Designing a minibinder for a DUF6894 family protein

A tryptophan on a strand is the most distinctive residue of this site, which also takes in nonpolar and charged helix residues and nearby loops. The target is a DUF6894 family protein from Phyllobacteriaceae, possibly one domain of it.

Target sequence: MPRYFFHIDNGSQAPDPEGTEMSGVDEARAEAISLAGAVLRELDGAFWHQGSPWTMHVTDERNRLLFSLHFGAEVPTGEVTYRPRGGKDD

Starting binder, 88 residues: SINFYNMSESEIEEYLRRVRRRMRGMSEIRARQFLYLLFNSIAGMSKSKSKAAELSRKFDRVQSDPDSTPEDLIEVLKELLRLLGEEQ

Backbone model:
Amino acid sequence: MPRYFFHIDNGSQAPDPEGTEMSGVDEARAEAISLAGAVLRELDGAFWHQGSPWTMHVTDERNRLLFSLHFGAEVPTGEVTYRPRGGKDD
Amino acid sequence: SINFYNMSESEIEEYLRRVRRRMRGMSEIRARQFLYLLFNSIAGMSKSKSKAAELSRKFDRVQSDPDSTPEDLIEVLKELLRLLGEEQ
């Protein structure tokens, strides 16, 4: 079975030294989401104060980057009104 | 939300109960991966990079020990939370 590695970067790098065998990239995506959700819930928003996003890089055994997940927050530096695109010409 | 820089011992124990609760239903392999990712996410917050790096090496040694359990990894996480609790 292919082996996938789930590396964390949140200002400091934490490589996954062991990896996990899975059937393919679809399972690796599901696992990445599951692990990220669990970790982010237990960080309880603490990364708001780090200045860096929380990032997971998923690689195969050859260190090819398959995908990355990014979770971060941005606070506007001035007054910004959010206007969703949904208006239509009447 | 949790302030990792100011946790008392009782707050650390309450947080660890929360972590254990999330691990319920996980396989041992998934629990260890979850603890590894959580540990290193919190370790990245430490103001003492050398002490956090030493704890990360301890975590890796415990993880690699075939006789270790996920609870042994939680004990290393507890040491990390105490380290952050001493940082102001």
């Amino acid at each position: 079975m292919p082996r996938y590695f789930f590396h964390i970067d949140n200002g400091s790098q934490a490589p996954d030294p062991e990896g996990t065998e899975m059937s393919g990239v679809d399972e690796a995506r599901a696992e990445a989401i599951s692990l990220a959700g669990a970790v982010l819930r237990e960080l309880d928003g603490a990364f708001w104060h780090q200045g860096s996003p929380w990032t997971m890089h998923v690689t195969d055994e050859r260190n090819r980057l398959l995908f990355s997940l990014h979770f971060g927050a941005e606070v506007p530096t001035g007054e910004v009104t959010y206007r969703p695109r949904g208006g239509k010409d009447d | 939300s949790i302030n990792f820089y100011n946790m008392s011992e009782s707050e650390i124990e309450e947080y660890l109960r929360r972590v254990r609760r999330r691990m319920r239903g996980m396989s041992e392999i998934r629990a260890r991966q979850f603890l590894y990712l959580l540990f290193n996410s919190i370790a990245g917050m430490s103001k003492s990079k050398s002490k956090a790096a030493e704890l990360s090496r301890k975590f890796d040694r415990v993880q690699s020990d075939p006789d270790s359990t996920p609870e042994d990894l939680i004990e290393v996480l507890k040491e990390l939370l105490r380290l952050l609790g001493e940082e102001q």

Every structure and outcome here is computed by a prediction model, not measured. Each round makes replacements in the binder and compares the variant with the incumbent, the best design so far.

1. What does leucine in place of Phe34, in the binder's second helix, do? Result: Predicted binding is reduced. The phenylalanine rests against target Ala38, Val39 and Glu42, while leucine no longer reaches Glu42. Binder Gln33 gains a hydrogen bond to target Thr20, but the ring's broader coverage seems to matter more. Phe34 stays.

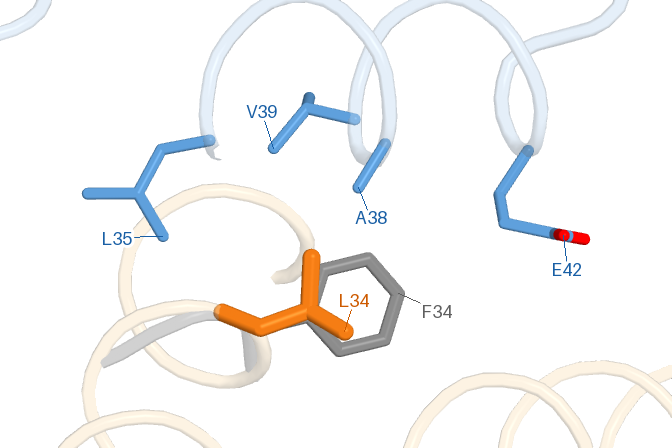
Leucine in place of Phe34 near target Ala38, Val39 and Glu42, with the old side chain gray, the new one orange and target residues blue. Dashes in these pictures mark polar contacts in a single prediction; the text follows the consensus of the predictions, so the two can differ.

2. How does tyrosine in place of Leu38, a turn further along, fare? Result: It is computed to be strongly unfavorable. Leucine lies against target Glu42 and Leu43; with tyrosine, the model cannot place the binder reliably. The larger, rigid ring may not fit there, and leucine is kept.

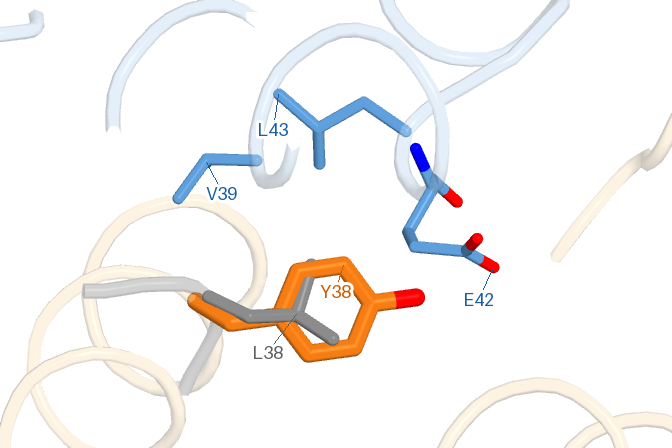
Tyrosine in place of Leu38, with target Val39, Glu42 and Leu43.

3. What about threonine in place of Phe4, in the opening loop, with tyrosine in place of Arg22, in the first helix? Result: Predicted affinity decreases sharply. Threonine still touches target Ala46. Arg22 lies across target Ala38, Arg41 and Glu42, forming a salt bridge with the last, whereas tyrosine meets only Arg41. Binder Ile2 also loses its backbone hydrogen bond to target Asp44. Lost coverage of the target helix is a plausible cause, but neither replacement is isolated, and both are dropped.

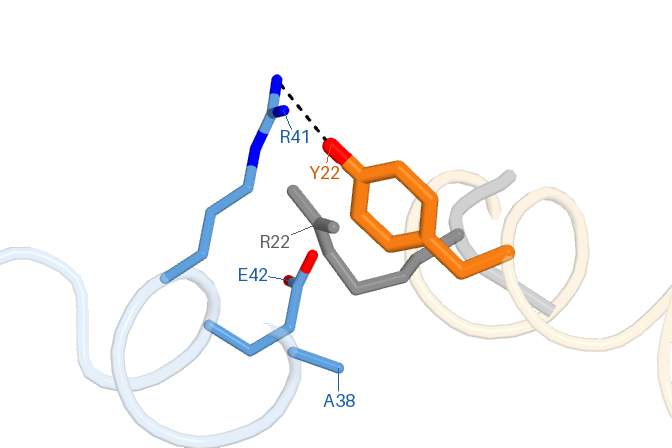
Tyrosine in place of Arg22, with target Ala38, Arg41 and Glu42.

4. What follows from tyrosine in place of Met26, in a loop, with asparagine in place of Leu38? Result: Predicted binding is greatly reduced. Met26 only grazes target Ala38, while Leu38 sits against target Glu42 and Leu43. The variant's placement is too uncertain to read contacts from. A polar amide may suit that patch poorly, though the tyrosine could also be responsible. The incumbent stands.

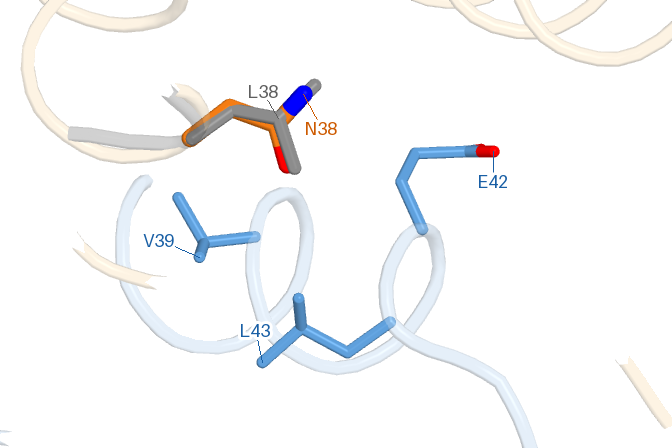
Asparagine in place of Leu38, with target Val39, Glu42 and Leu43.

5. How does the second helix take isoleucine in place of Leu37 and phenylalanine in place of Met45? Result: The pair is computed to be favorable. Each keeps its predecessor's partners: target Ile8, Leu35 and Val39 for isoleucine, Ala46 and Gln50 for phenylalanine. Binder Ile2 switches its backbone hydrogen bond from target Asp44 to Ala46, and binder Leu38 and Ile42 leave target Leu43. These contacts do not clearly explain the gain. The variant becomes the incumbent.

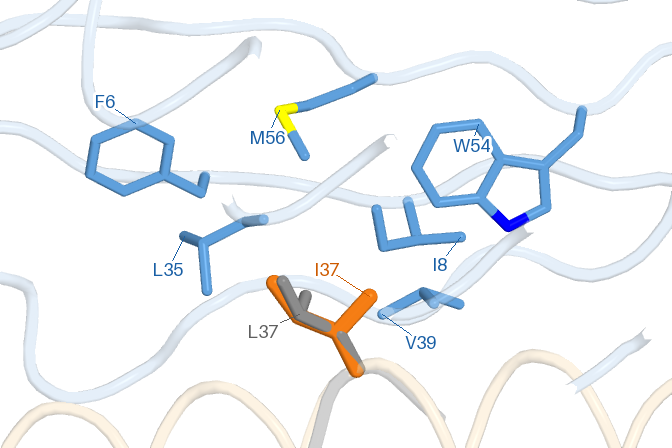
Isoleucine in place of Leu37, with target Ile8, Leu35, Val39 and Trp54.

6. Does isoleucine in place of Arg30, early in the second helix, matter? Result: Predicted binding is essentially unchanged. Isoleucine still touches target Glu31 but cannot form arginine's salt bridge with it. That charge pair apparently adds little, perhaps because water competes for it. Arg30 remains.

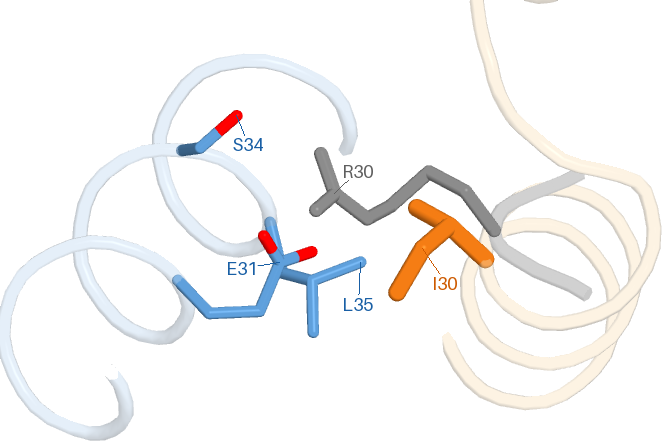
Isoleucine in place of Arg30, with target Glu31, Ser34 and Leu35.

7. What happens with methionine back in place of Phe45? Result: Predicted affinity holds about level. Either side chain lies against target Ala46 and Gln50, and binder Ile2 returns its hydrogen bond to target Asp44. Since this variant differs from the start only by Ile37, the gain in round 5 probably comes from isoleucine, whose branched shape may fit its nonpolar patch better. The incumbent keeps Phe45.

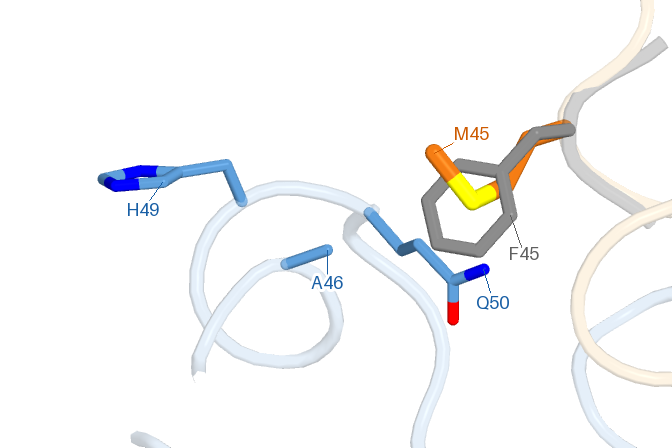
Methionine in place of Phe45, with target Ala46, His49 and Gln50.

8. What is the effect of proline in place of Ser41, in the second helix? Result: It is computed to be highly unfavorable. Serine touches target Leu43 and makes hydrogen bonds to Trp54 and, through the backbone, Asn10. Proline meets only Leu43 and Gln50, the binder shifts, and its Arg18 loses a salt bridge to target Asp44. Lacking a backbone amide hydrogen, proline probably distorts the helix. It is not adopted.

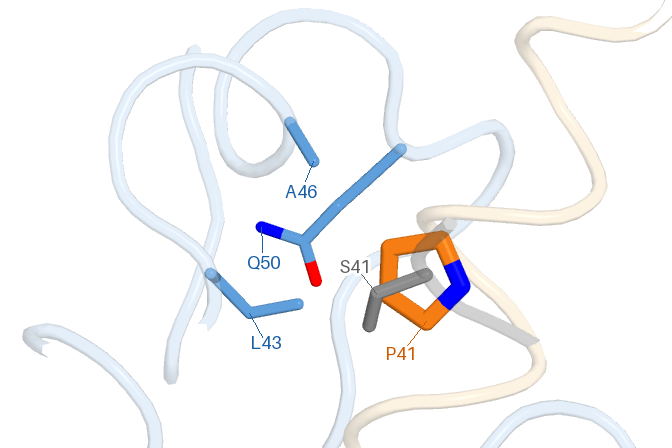
Proline in place of Ser41, with the old binder laid onto the new pose, near target Leu43, Ala46 and Gln50.

9. And tyrosine in place of Ser41? Result: Predicted affinity decreases. The ring presses against target Leu43 and Trp54, and serine's hydrogen bonds disappear. Tyrosine may be too bulky to settle into this space, so serine is retained.

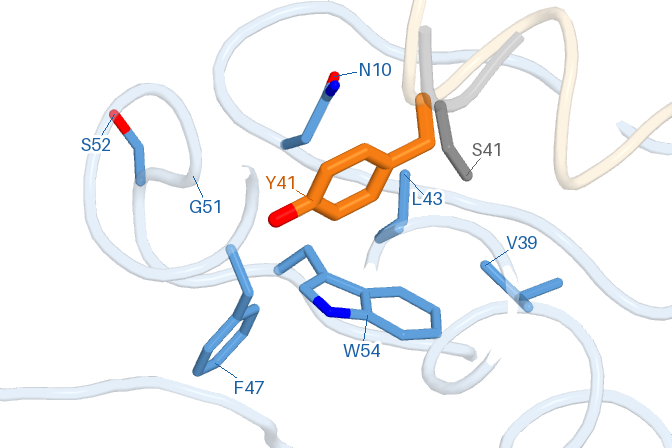
Tyrosine in place of Ser41, with target Asn10, Leu43 and Trp54.

10. What does arginine in place of Tyr36, also in the second helix, bring? Result: Predicted binding is greatly improved. Tyrosine lies along the target loop of Pro15, Asp16 and Pro17, hydrogen bonding to the Pro15 backbone. Arginine instead forms a salt bridge with Asp16 and a hydrogen bond to the backbone of target Phe6. Its long, positive side chain seems to suit this acidic loop, tying it to the neighboring strand. Arg36 joins the incumbent.

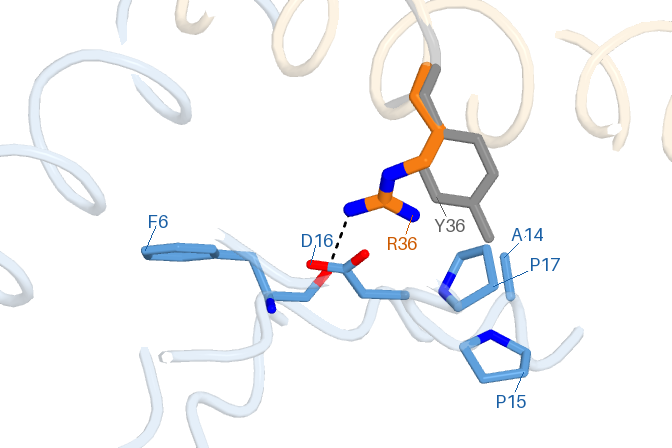
Arginine in place of Tyr36, with target Phe6, Pro15, Asp16 and Pro17.

11. How does valine in place of Ser41 compare? Result: Predicted affinity increases. Valine gives up serine's hydrogen bonds and nestles against target Val39, Leu43 and Trp54. Elsewhere, binder Tyr5 reaches target Gln50 and binder Ile2 regains a backbone bond to target Ala46. A compact nonpolar group seems to fill this hydrophobic spot without tyrosine's bulk or proline's backbone strain. Val41 is carried forward.

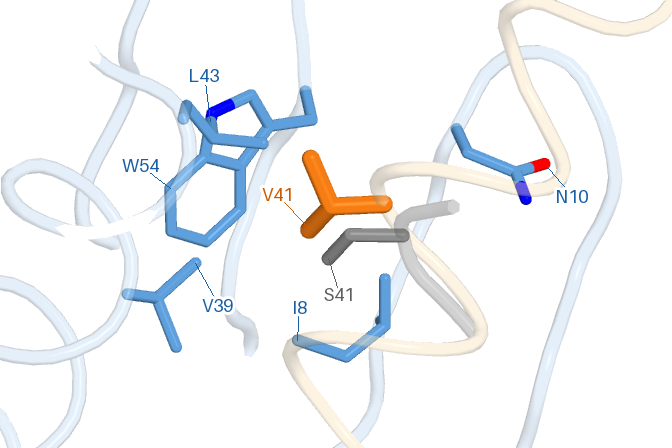
Valine in place of Ser41, with target Val39, Leu43 and Trp54.

12. What does a charge reversal, glutamate in place of Arg22, do? Result: Predicted binding stays much the same. Arginine pairs with target Glu42 while sitting near the like-charged Arg41; glutamate does the opposite. Both cover those residues and target Ala38, so the trade appears even. The incumbent retains Arg22.

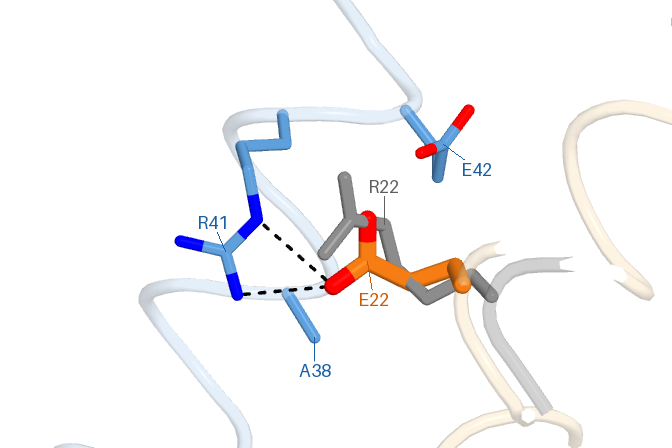
Glutamate in place of Arg22, with target Ala38, Arg41 and Glu42.

13. What comes of asparagine in place of Arg22 with alanine in place of Leu38? Result: The combination is computed to be strongly unfavorable. Asparagine hydrogen bonds to target Glu42 and the Ala38 backbone, but loses the salt bridge and the contact with target Arg41. Alanine hardly reaches target Val39, where leucine now covers both Val39 and Glu42. Either shortening could be costly, and neither is kept.

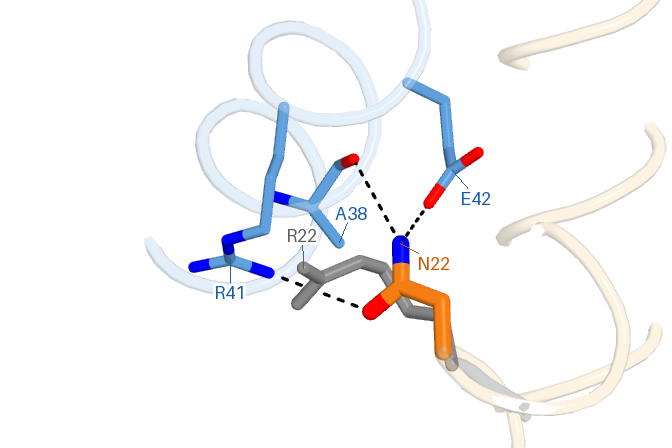
Asparagine in place of Arg22, with target Ala38, Arg41 and Glu42.

14. How does glutamate in place of Tyr15, in the first helix, fare? Result: Predicted affinity is about the same. Tyrosine rests on target Glu42 and hydrogen bonds to its backbone; glutamate merely brings a like charge close. Binder Arg18 also loses its salt bridge to target Asp44, while binder Val19 moves against Glu42. The contacts leave the lack of a penalty unexplained. Tyr15 stays.

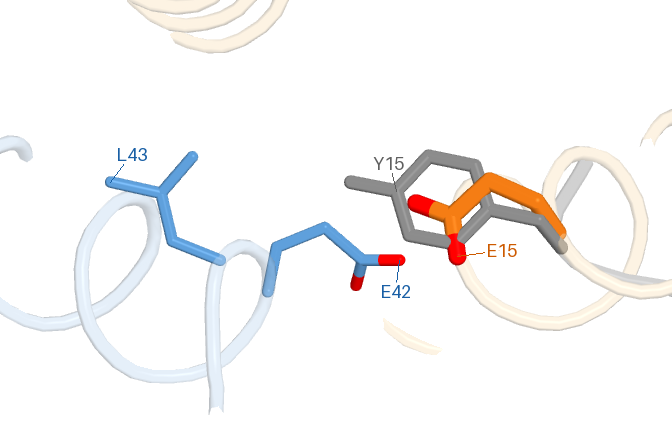
Glutamate in place of Tyr15, with target Glu42 and Leu43.

15. What about phenylalanine in place of Ile2, in the opening loop? Result: It is computed to be neutral. Isoleucine touches target Asp44 and forms a backbone hydrogen bond with Ala46, whereas phenylalanine only skims that stretch. This end of the binder probably contributes little, and the incumbent is unaltered.

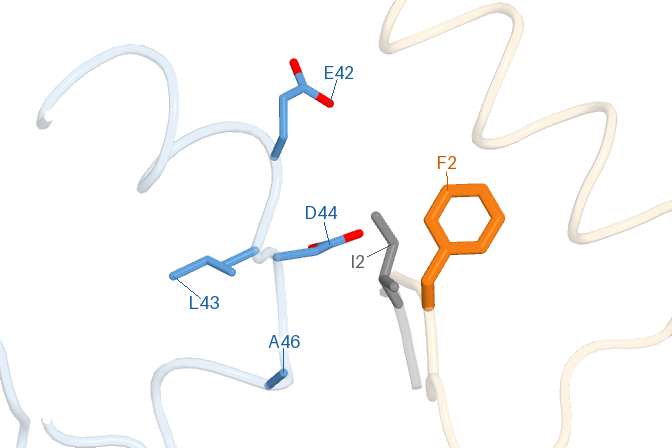
Phenylalanine in place of Ile2, with target Asp44 and Ala46.

16. Does alanine in place of Gln63, in the third helix, make a difference? Result: Predicted binding is effectively unchanged. Both residues scarcely contact target Glu18, so there seems to be little to gain or lose. Gln63 remains.

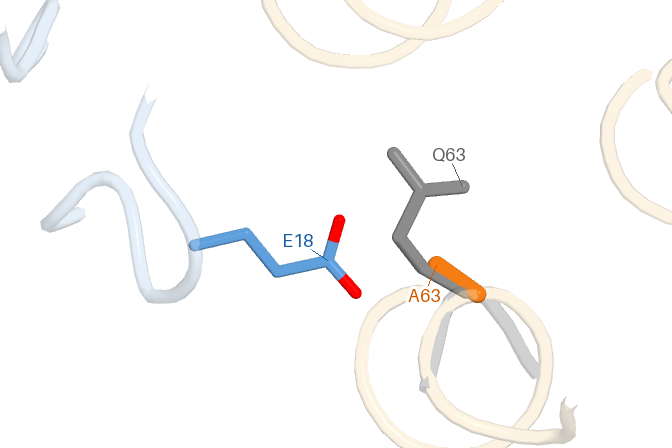
Alanine in place of Gln63, with target Glu18.

17. What does aspartate in place of Phe4 do? Result: No real change in affinity is predicted. The ring's contact with target Ala46 mostly vanishes, as do binder Ile2's contacts with the target. This tolerance hints that Tyr22 caused the decline in round 3, although the replacement at position 4 and the background differ. Phe4 is kept.

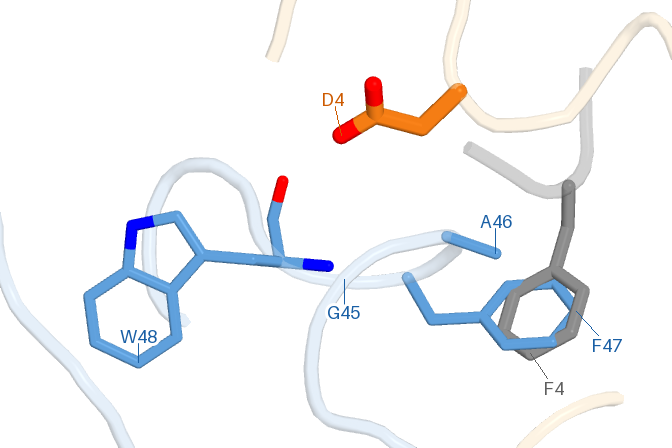
Aspartate in place of Phe4, with the old binder laid onto the new pose, near target Gly45, Ala46 and Phe47.

The best design overall comes from round 11 and carries Arg36, Ile37, Val41 and Phe45. Its interface is confidently modeled, and its predicted binding is greatly improved over the start.

Final binder: SINFYNMSESEIEEYLRRVRRRMRGMSEIRARQFLRILFNVIAGFSKSKSKAAELSRKFDRVQSDPDSTPEDLIEVLKELLRLLGEEQ

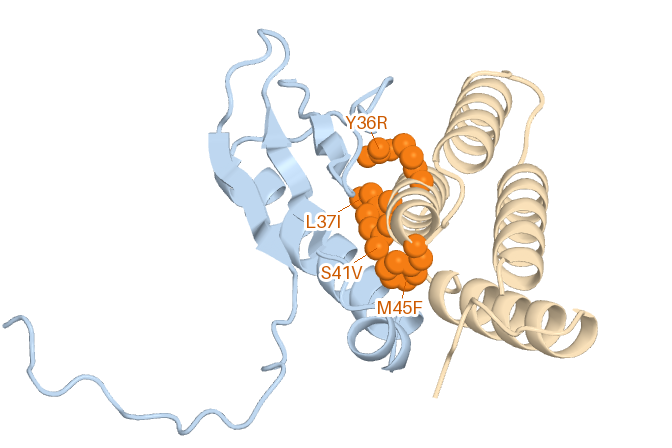
The final complex, with the target pale blue, the binder pale orange and side chains that differ from the start as orange spheres.

What does this target want from a binder? The predictions favor an interface carried by the binder's second helix. They favor arginine at 36 for target Asp16 and the Phe6 backbone, and compact, branched nonpolar residues nearby: isoleucine at 37 against target Ile8, Leu35 and Val39, and valine at 41 against target Val39, Leu43 and Trp54. Phenylalanine at 34 and leucine at 38 cover the target helix around Val39 and Glu42. At binder position 22, a long side chain of either charge appears suitable between target Arg41 and Glu42.

Binder positions 2, 4, 15, 30, 45 and 63 tolerate the single replacements tried. The predictions argue against proline or tyrosine at 41, tyrosine at 38 and leucine at 34. Tyrosine or asparagine at 22 and asparagine or alanine at 38 also call for caution, though each is seen only alongside another replacement.